# Redesigning a nanobody against N-(5'-phosphoribosyl)anthranilate isomerase

The target is N-(5'-phosphoribosyl)anthranilate isomerase: MTRIKICGVMSASAAAVAAAAGADAIGLVFASSRRQVTVDQARQIIAELPPFITKVGVFVDDDPARVRDIAAAVPLDMIQLHGSESPGYCAALALPALKAIRMRDGRSAAAMDGYRVAGFLLDSFEPDLAGGTGKPFNWELAAGLRAPAPLILAGGLTPENVQRALEIVRPYGVDVSSGVETDGRKDPGKIREFVARVRGWNGTR

The starting nanobody, numbered sequentially along its chain: QLQLVESGGGLVQAGGSMRLSCAASRNVFYFAMGWHRQAPGKQRELVAKIFDDITNYADSVKGRFTISRDNTKNTVYLQMNSLKVEDTAVYYCAAILPSLDIYYWGQGTQVTVSS

Here is the predicted structure of the unmutated complex.
């Protein structure tokens, strides 16, 4: 069963929709972004969530002490490191972590070497800067990829493309943010459809 | 927090050249880096972007401006040649992580092109 993370959640209502639809995790962004939340906002967002929803905090090249303080205060279950964090950074942090890997070409998987993390999040490489969008990377780069930890497919996923991505990559999980938004806000209908498309996919196909 | 500090701006005569630098406080090789500019009374506009070894330029600066980066120094450059009065603006360095919709901005450096 493919795991589902809804990232960039900024309200308790969006979190509740994600959980009720059958998502396994939500992402809370603590890096400088339009989706950024404070500790107090994050606590409000998670207050009514069921216990098996994983609360993932997303950070980019932050001070490890700040990451630890936020993780304890919310509290967070998992840390997503989406910047240039080294294997040494991850080891010293000593928290359960996902490390984002930018998928450019056939050598991109070597970036996983040396990391001791709970999982890797495979993100888009955007070769055409004119668009500036999170378009999907070539999923064949991750097909049959053997990794030292579970793989989470991210970058440009939508209700319309996620089943194709699952057929090619067969990941441990999927991560979606903008693909379930309308006008920059989480769209309940798109969240439900995204989850339904992932749950409706049969890995024997 | 990632900090970006621009330098190299100032006054230059039309037809002249100038090089801007943007020093990042930490490793930025996972970021797309860019230069934007804002003339008085106008909106901020893209000038140039670089992601890895791929570059893009606004039409108004193609052939005159060159963006480059030195990942060992965490520094991005904008070489501006054949400057025009219309290039007068505050120039901002940006570090962009598109998948998270993240933009980090510098405080800007003034470029003034006199006729």
């Amino acid at each position: 069963m493919t795991r589902i993370k809804i990232c960039g959640v900024m309200s308790a209502s969006a979190a509740a929709v994600a959980a009720a639809a059958g998502a396994d995790a939500i992402g809370l962004v603590f890096a400088s972004s339009r989706r950024q939340v404070t500790v107090d906002q994050a606590r409000q967002i998670i207050a009514e969530l069921p216990p098996f929803i994983t609360k993932v905090g997303v950070f980019v090249d932050d001070d490890p002490a700040r990451v630890r303080d936020i993780a304890a205060a919310v509290p967070l279950d998992m840390i997503q490191l989406h910047g240039s964090e080294s294997p040494g950074y991850c080891a010293a942090l000593a928290l359960p972590a996902l490390k984002a890997i930018r998928m450019r070409d056939g050598r991109s998987a070597a970036a996983m070497d040396g990391y001791r993390v709970a999982g890797f999040l495979l993100d888009s490489f955007e070769p055409d800067l004119a668009g500036g969008t999170g378009k999907p990377f070539n999923w064949e780069l991750a097909a049959g990829l053997r990794a030292p930890a579970p793989l989470i497919l991210a970058g440009g996923l939508t209700p319309e493309n996620v089943q194709r991505a699952l057929e090619i990559v067969r990941p441990y999980g999927v991560d979606v943010s903008s693909g379930v938004e309308t006008d920059g806000r989480k769209d309940p209908g798109k969240i439900r459809e995204f989850v339904a498309r992932v749950r409706g996919w049969n890995g024997t196909r | 927090q990632l900090q970006l500090v621009e330098s190299g701006g100032g006054l230059v005569q039309a037809g002249g050249s100038m090089r801007l630098s943007c020093a990042a406080s930490r490793n930025v090789f996972y970021f797309a880096m860019g230069w934007h500019r804002q003339a008085p009374g106008k909106q901020r506009e893209l000038v140039a972007k670089i992601f890895d070894d791929i570059t893009n330029y606004a039409d108004s600066v193609k052939g005159r401006f060159t963006i480059s980066r030195d990942n060992t120094k965490n520094t991005v450059y904008l070489q501006m040649n054949s400057l025009k009065v219309e290039d007068t603006a505050v120039y901002y360095c940006a570090a962009i992580l598109p998948s998270l919709d993240i933009y980090y901005w510098g405080q800007g450096t003034q470029v003034t092109v006199s006729s």

The structures and binding effects described here are all computed predictions, not measurements.

## I50M

Is the I50M variant better, worse or the same as the reference, meaning the best design so far? About the same, by prediction. Neither isoleucine nor methionine holds a steady contact with the target. Nearby, the binder's Phe51 and Ile54 lose packing against target Glu126 and Pro127 respectively, at no evident cost. The starting design remains the reference.

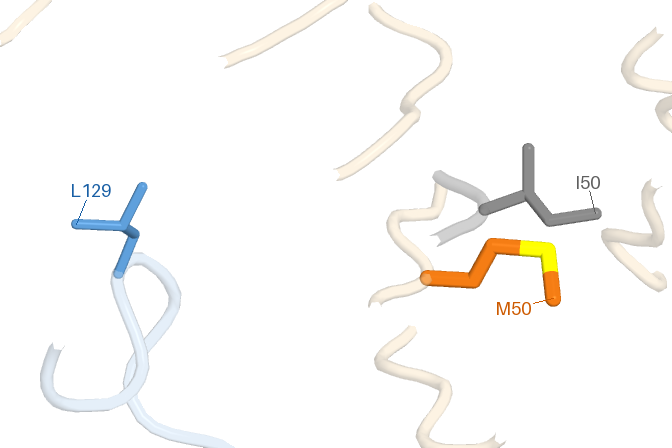
I50M is shown with target Leu129, with the old side chain gray, the new one orange and the target blue. Dashes in these pictures mark polar contacts in a single prediction; only those that persist from model to model count as bonds in the text.

## I102V

Can you order I102V without worrying about losing binding? Yes, binding is predicted to improve. The binder's Ile102 rests against target Ser32 and Ser33, whereas the shorter valine only grazes them and Ala31. Packing on target Phe125 and Pro127 passes from the binder's Ile54 to its Pro98 and Phe51, so the trim may let the loops settle differently. I102V is carried forward.

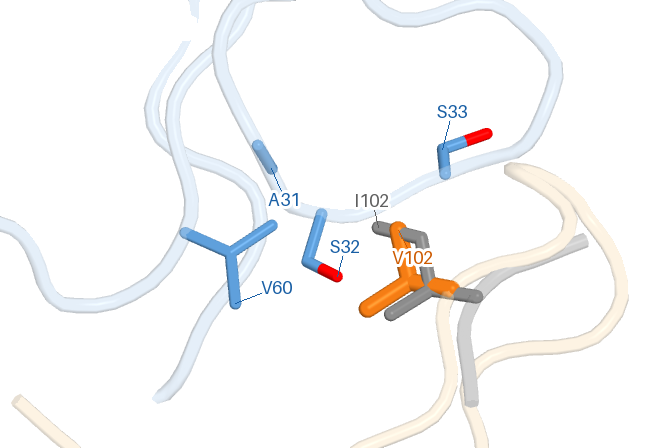
I102V is shown with target Ala31, Ser32, Ser33 and Val60.

## D52T and Y104N

If the reference acquires D52T and Y104N, which way does predicted binding move? Downward, most likely. The binder's Asp52 forms salt bridges with target Arg102 and Arg104, while its Tyr104 brushes target Ala31 and Val60. Neutral threonine cannot replace that charge pairing, a plausible cause, but the variant has no reliable modelled pose to check. Neither change is kept.

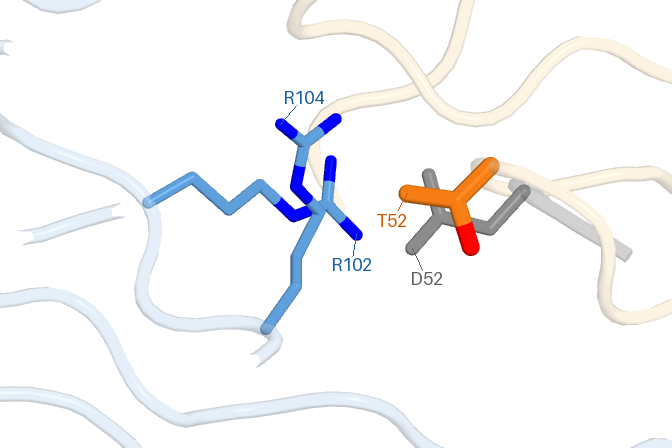
D52T is shown with target Arg102 and Arg104.

## D101L and Y103A

Does the variant with D101L and Y103A show enhanced affinity? No, predicted affinity is diminished. The binder's Asp101 forms a salt bridge with target Arg34, which leucine cannot do, while its Tyr103 only skims target Ser32. The lost charge seems the likelier cause, though the variant cannot be placed on the target with confidence. The reference stands.

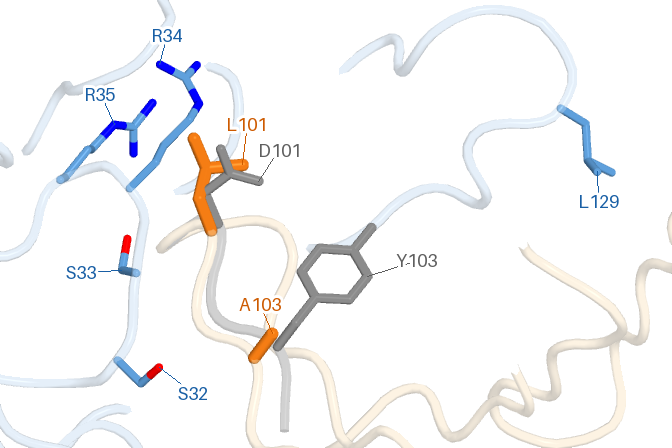
D101L and Y103A are shown with target Ser32, Ser33, Arg34 and Arg35.

## D52L and Y103W

Would a variant with D52L and Y103W bind better or worse? Far worse than the reference, the prediction says. Leucine removes the binder's acid facing target Arg102 and Arg104, and tryptophan adds bulk where tyrosine lightly met target Ser32. With the pose uncertain, the blame cannot be divided, but both variants lacking Asp52 fare poorly. The pair is dropped.

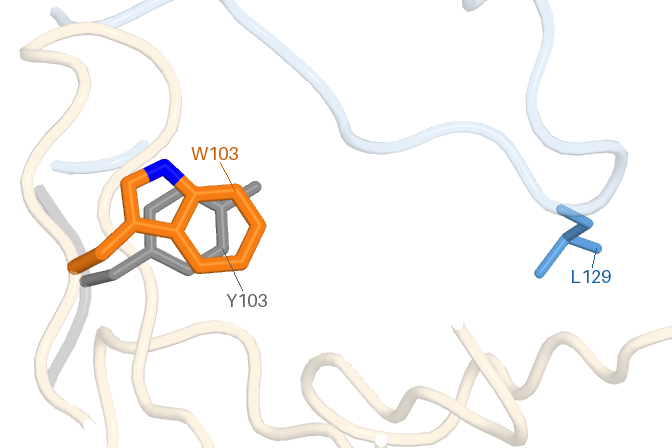
Y103W is shown with target Leu129.

## F51W and I54R

How do F51W and I54R change affinity? They are predicted to raise it. The binder's Ile54 has no steady partner, whereas the long, positive Arg54 reaches target Glu126 in a salt bridge. Tryptophan keeps phenylalanine's packing on target Arg102 and Pro127 but gives up Arg104. The new charge pair is an appealing explanation, though it is not tested alone. Both changes join the reference.

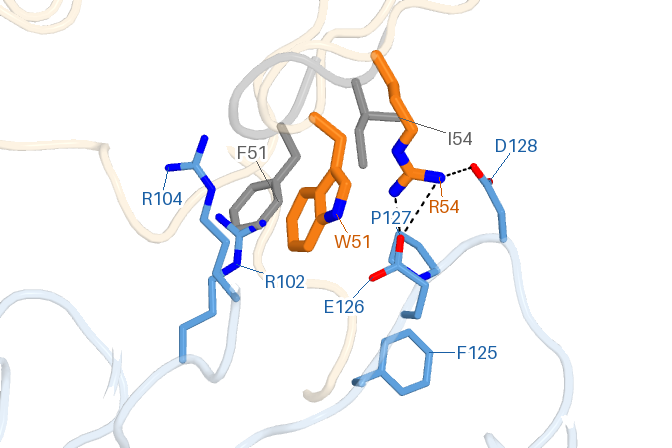
F51W and I54R are shown with target Arg102, Arg104, Glu126 and Pro127.

## L97I and L100F

Is the variant with L97I and L100F better, worse or the same? Worse, as modelled. The binder's Ile97 lies against target Val60 and His82, just as leucine does. Its Phe100 retains target Val58 and His82 and also reaches Cys7, but its backbone hydrogen bond moves from target Ser33 to Arg35. The binder's Arg54 also nears the like-charged target Lys135. The larger ring may shift the binder unfavorably, and neither change is kept.

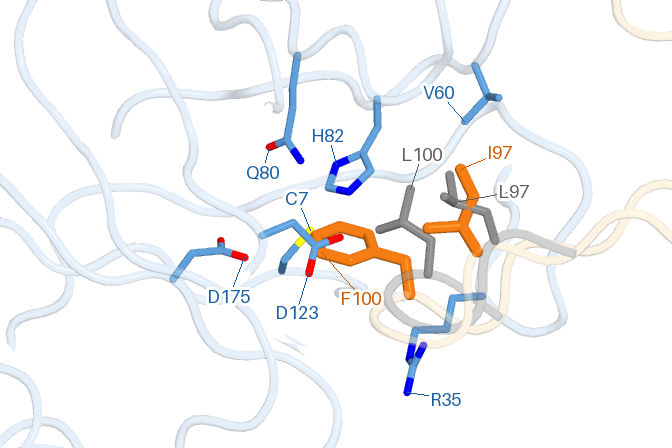
L97I and L100F are shown with target Cys7, Arg35, Val60 and His82.

## R26K and Y103D

Can you order R26K with Y103D without sacrificing binding? Yes, binding is expected to hold steady. The binder's Lys26 hydrogen-bonds to the backbone of target Asp61, a residue that arginine only grazes. Its Asp103 preserves a backbone hydrogen bond with target Ser32 and bonds further to that serine. Such polar contacts may merely replace bonds to water. The reference is unchanged.

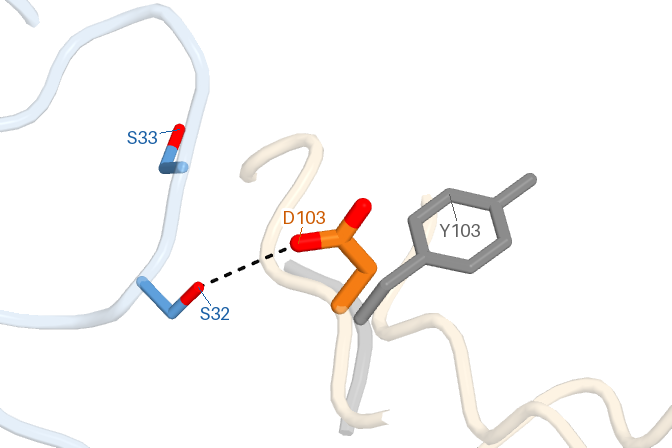
Y103D is shown with target Ser32 and Ser33.

## S99R and Y104V

Suppose the reference acquires S99R and Y104V: where does binding go? Sharply downward, by prediction. The binder's small Ser99 hydrogen-bonds to target His82 and Asp123. Arginine forms salt bridges with target Asp123 and Asp175, but the binder loses packing on target Phe125 and the bridge from its Asp52 to target Arg102. Valine also gives up tyrosine's hold on target Val60. The new salt bridges apparently cannot repay these losses, and the pair is discarded.

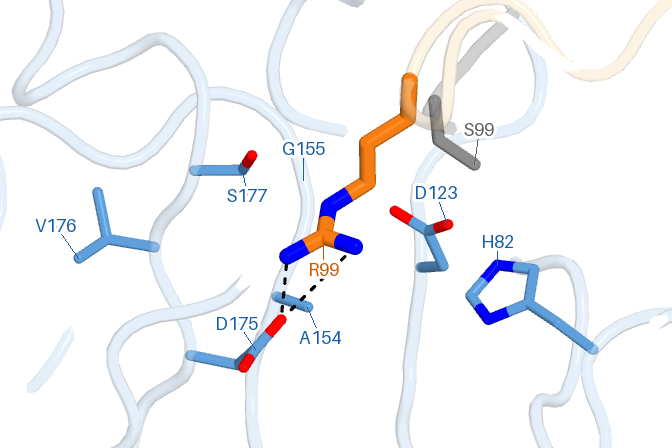
S99R is shown with target His82, Asp123 and Asp175.

## F29D and Y30M

Do F29D and Y30M enhance affinity over the reference? Yes, computed affinity is enhanced. The binder's Asp29 trades phenylalanine's packing on target Arg104 for a backbone hydrogen bond, keeping the one to Arg102. Its Met30 still packs on target Arg102 but meets His82 in place of Ser84. An acid beside the arginines and a flexible chain replacing a rigid ring could each help. Both are carried forward.

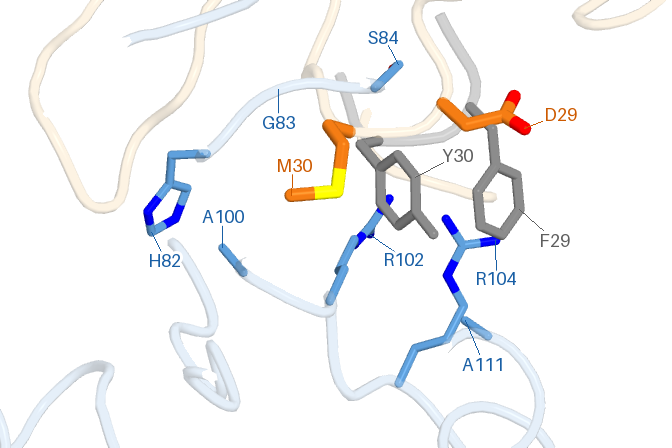
F29D and Y30M are shown with target His82, Ser84, Arg102 and Arg104.

## I96E and L97I

Would a variant with I96E and L97I bind better or worse? Better than the reference, as modelled. Binder position 96 has no steady target contact before or after, and position 97 keeps its packing on target Val60 and His82. The contacts do not explain this gain. It does suggest that L100F, more than L97I, lay behind the earlier loss. I96E and L97I both enter the reference.

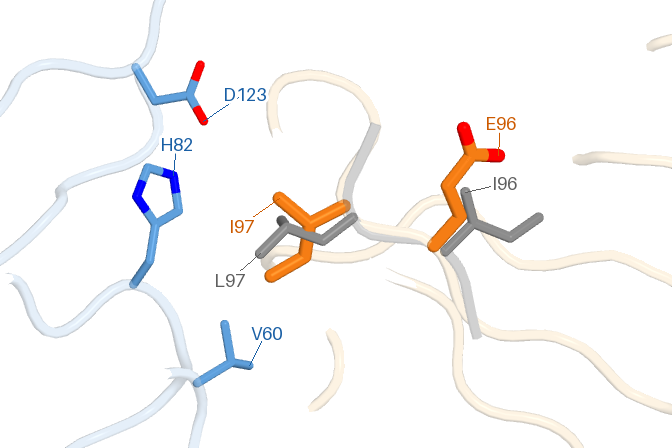
I96E and L97I are shown with target Val60, His82 and Asp123.

## W51D and I97Y

What do W51D and I97Y do to affinity? They are predicted to lower it greatly. The binder's Asp51 forms salt bridges with target Arg102 and Arg104 but abandons tryptophan's packing on Arg102, Pro127 and Leu129. Its Tyr97 leaves target Val60 and reaches Arg102 and Asp123, while its Met30 loses target His82 and Gly83. Lost nonpolar packing and crowding by tyrosine may both contribute. The reference stands.

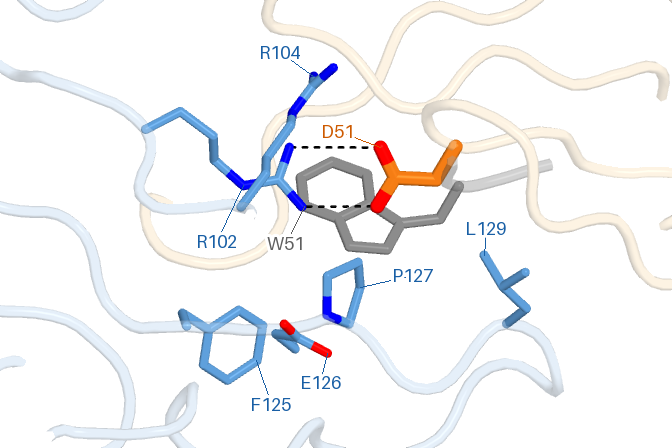
W51D is shown with target Arg102, Arg104, Pro127 and Leu129.

## F31S and W51Y

Is the variant with F31S and W51Y better, worse or the same? Worse, by prediction. Serine loses the light touch of the binder's Phe31 on target Val60 and Asp61. The binder's Tyr51 keeps target Arg102 and Pro127 and adds a hydrogen bond to the arginine, but no longer covers Leu129. Reduced nonpolar contact at either site could be responsible. Neither change is kept.

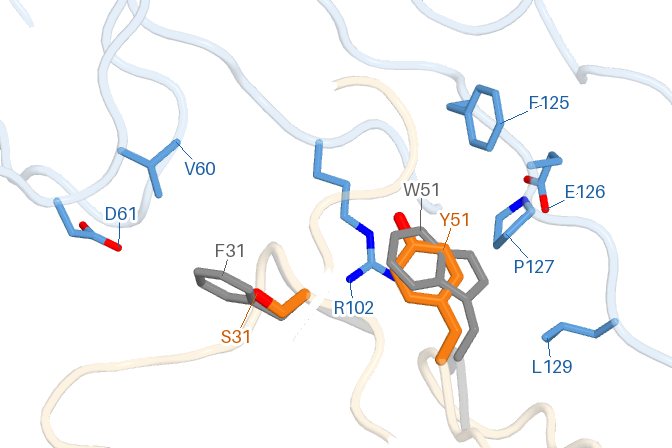
F31S and W51Y are shown with target Val60, Asp61, Arg102, Pro127 and Leu129.

## W51F and N56G

Can you order W51F with N56G and expect to keep binding? Yes, predicted binding stays about level. The binder's Phe51 covers target Arg102, Pro127 and Leu129 as tryptophan does, which suggests that either ring serves. Glycine loses the hydrogen bond from the binder's Asn56 to the backbone of target Leu129, with no net penalty in this pairing. The reference retains Trp51 and Asn56.

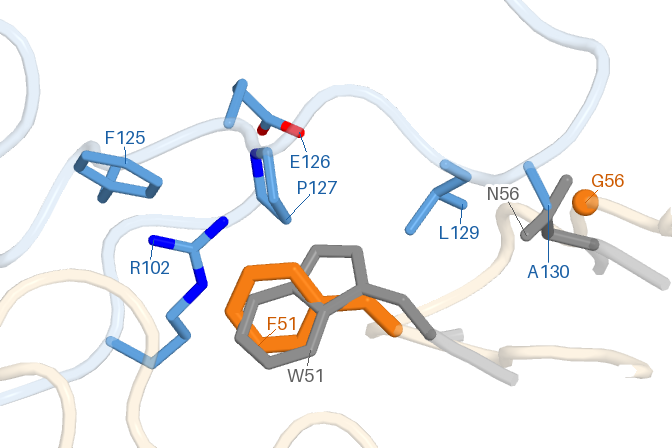
W51F and N56G are shown with target Arg102, Pro127, Leu129 and Ala130.

## M30K and R54F

If the reference takes on M30K and R54F, which way does modelled binding move? Downward, most likely. The binder's Met30 nestles against target His82, Gly83, Ala100 and Arg102, whereas lysine loses that packing and approaches the positive target Lys99. Phenylalanine exchanges the salt bridge to target Glu126 for packing on Gly134 and Lys135, and the binder's Asn56 lets go of target Leu129. Either change could hurt, and both are dropped.

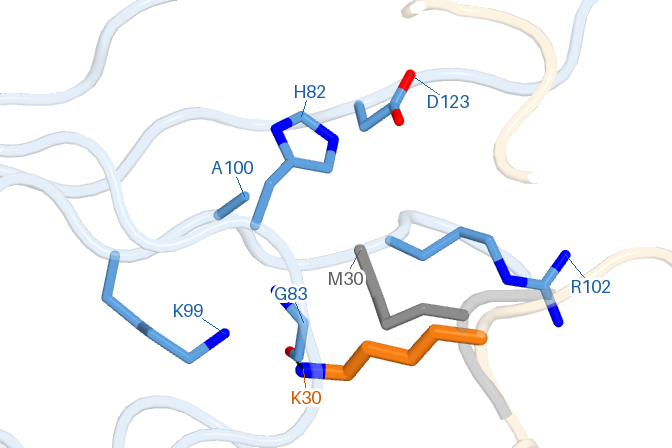
M30K is shown with target His82, Gly83, Lys99, Ala100 and Arg102.

## R54Q and D101W

Does the variant with R54Q and D101W show enhanced affinity? No, computed affinity is diminished. Glutamine only brushes target Glu126 and Leu129. Tryptophan spreads over target Arg34, Arg35 and Gly184 but cannot reproduce aspartate's salt bridges to those arginines. Both changes remove charge pairs, and the added packing seems insufficient compensation. The reference is unchanged.

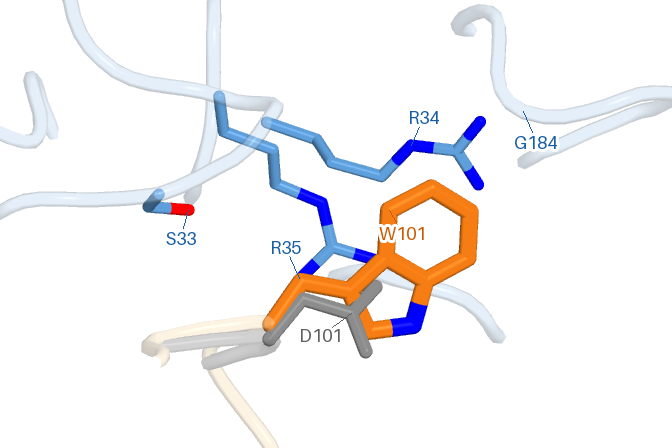
D101W is shown with target Ser33, Arg34, Arg35 and Gly184.

## R26D and S99G

How do R26D and S99G change affinity? They probably lower it, according to the prediction. The binder's Arg26 lies against target Asp61, so aspartate there brings like charges together. Glycine lacks the hydroxyl of the binder's Ser99, loses the hydrogen bond to target Asp123 and only skims Phe125. Both effects plausibly count, and neither change is kept.

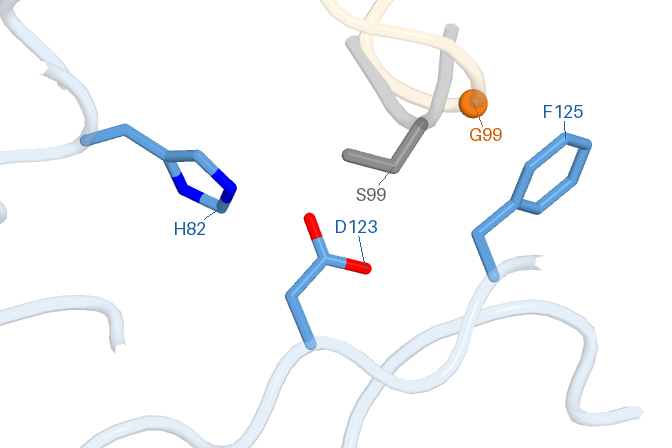
S99G is shown with target His82, Asp123 and Phe125.

## The resulting design

The best design carries F29D, Y30M, F51W, I54R, I96E, L97I and I102V: QLQLVESGGGLVQAGGSMRLSCAASRNVDMFAMGWHRQAPGKQRELVAKIWDDRTNYADSVKGRFTISRDNTKNTVYLQMNSLKVEDTAVYYCAAEIPSLDVYYWGQGTQVTVSS

It is predicted to bind far better than the starting nanobody, with moderate confidence in the modelled interface.

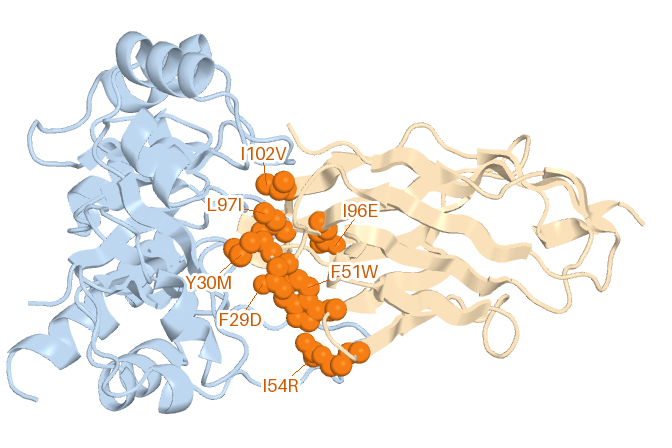
The whole complex is shown with the target pale blue, the binder pale orange and the changed side chains as orange spheres.

## What this target wants from a binder

The predictions favor complementary charges, although most of the evidence comes from paired changes. Acids at binder positions 29 and 52 face target Arg102 and Arg104, an acid at 101 meets target Arg34 and Arg35, and arginine at 54 pairs with target Glu126.

They also favor moderately sized nonpolar side chains: the binder's Met30, Ile97 and Leu100 around target His82, and its Val102 beside target Val60. Binder position 51 suits tryptophan or phenylalanine spanning target Arg102, Pro127 and Leu129, while position 99 suits a small serine bonded to target Asp123. The binder's Glu96 accompanies a gain but has no evident role at the interface.

The predictions argue against removing those charge pairs, putting bulky residues at binder positions 97, 99 or 100, and placing like charges beside target Asp61 or Lys99. A new salt bridge or hydrogen bond appears to be a poor trade when it costs established packing.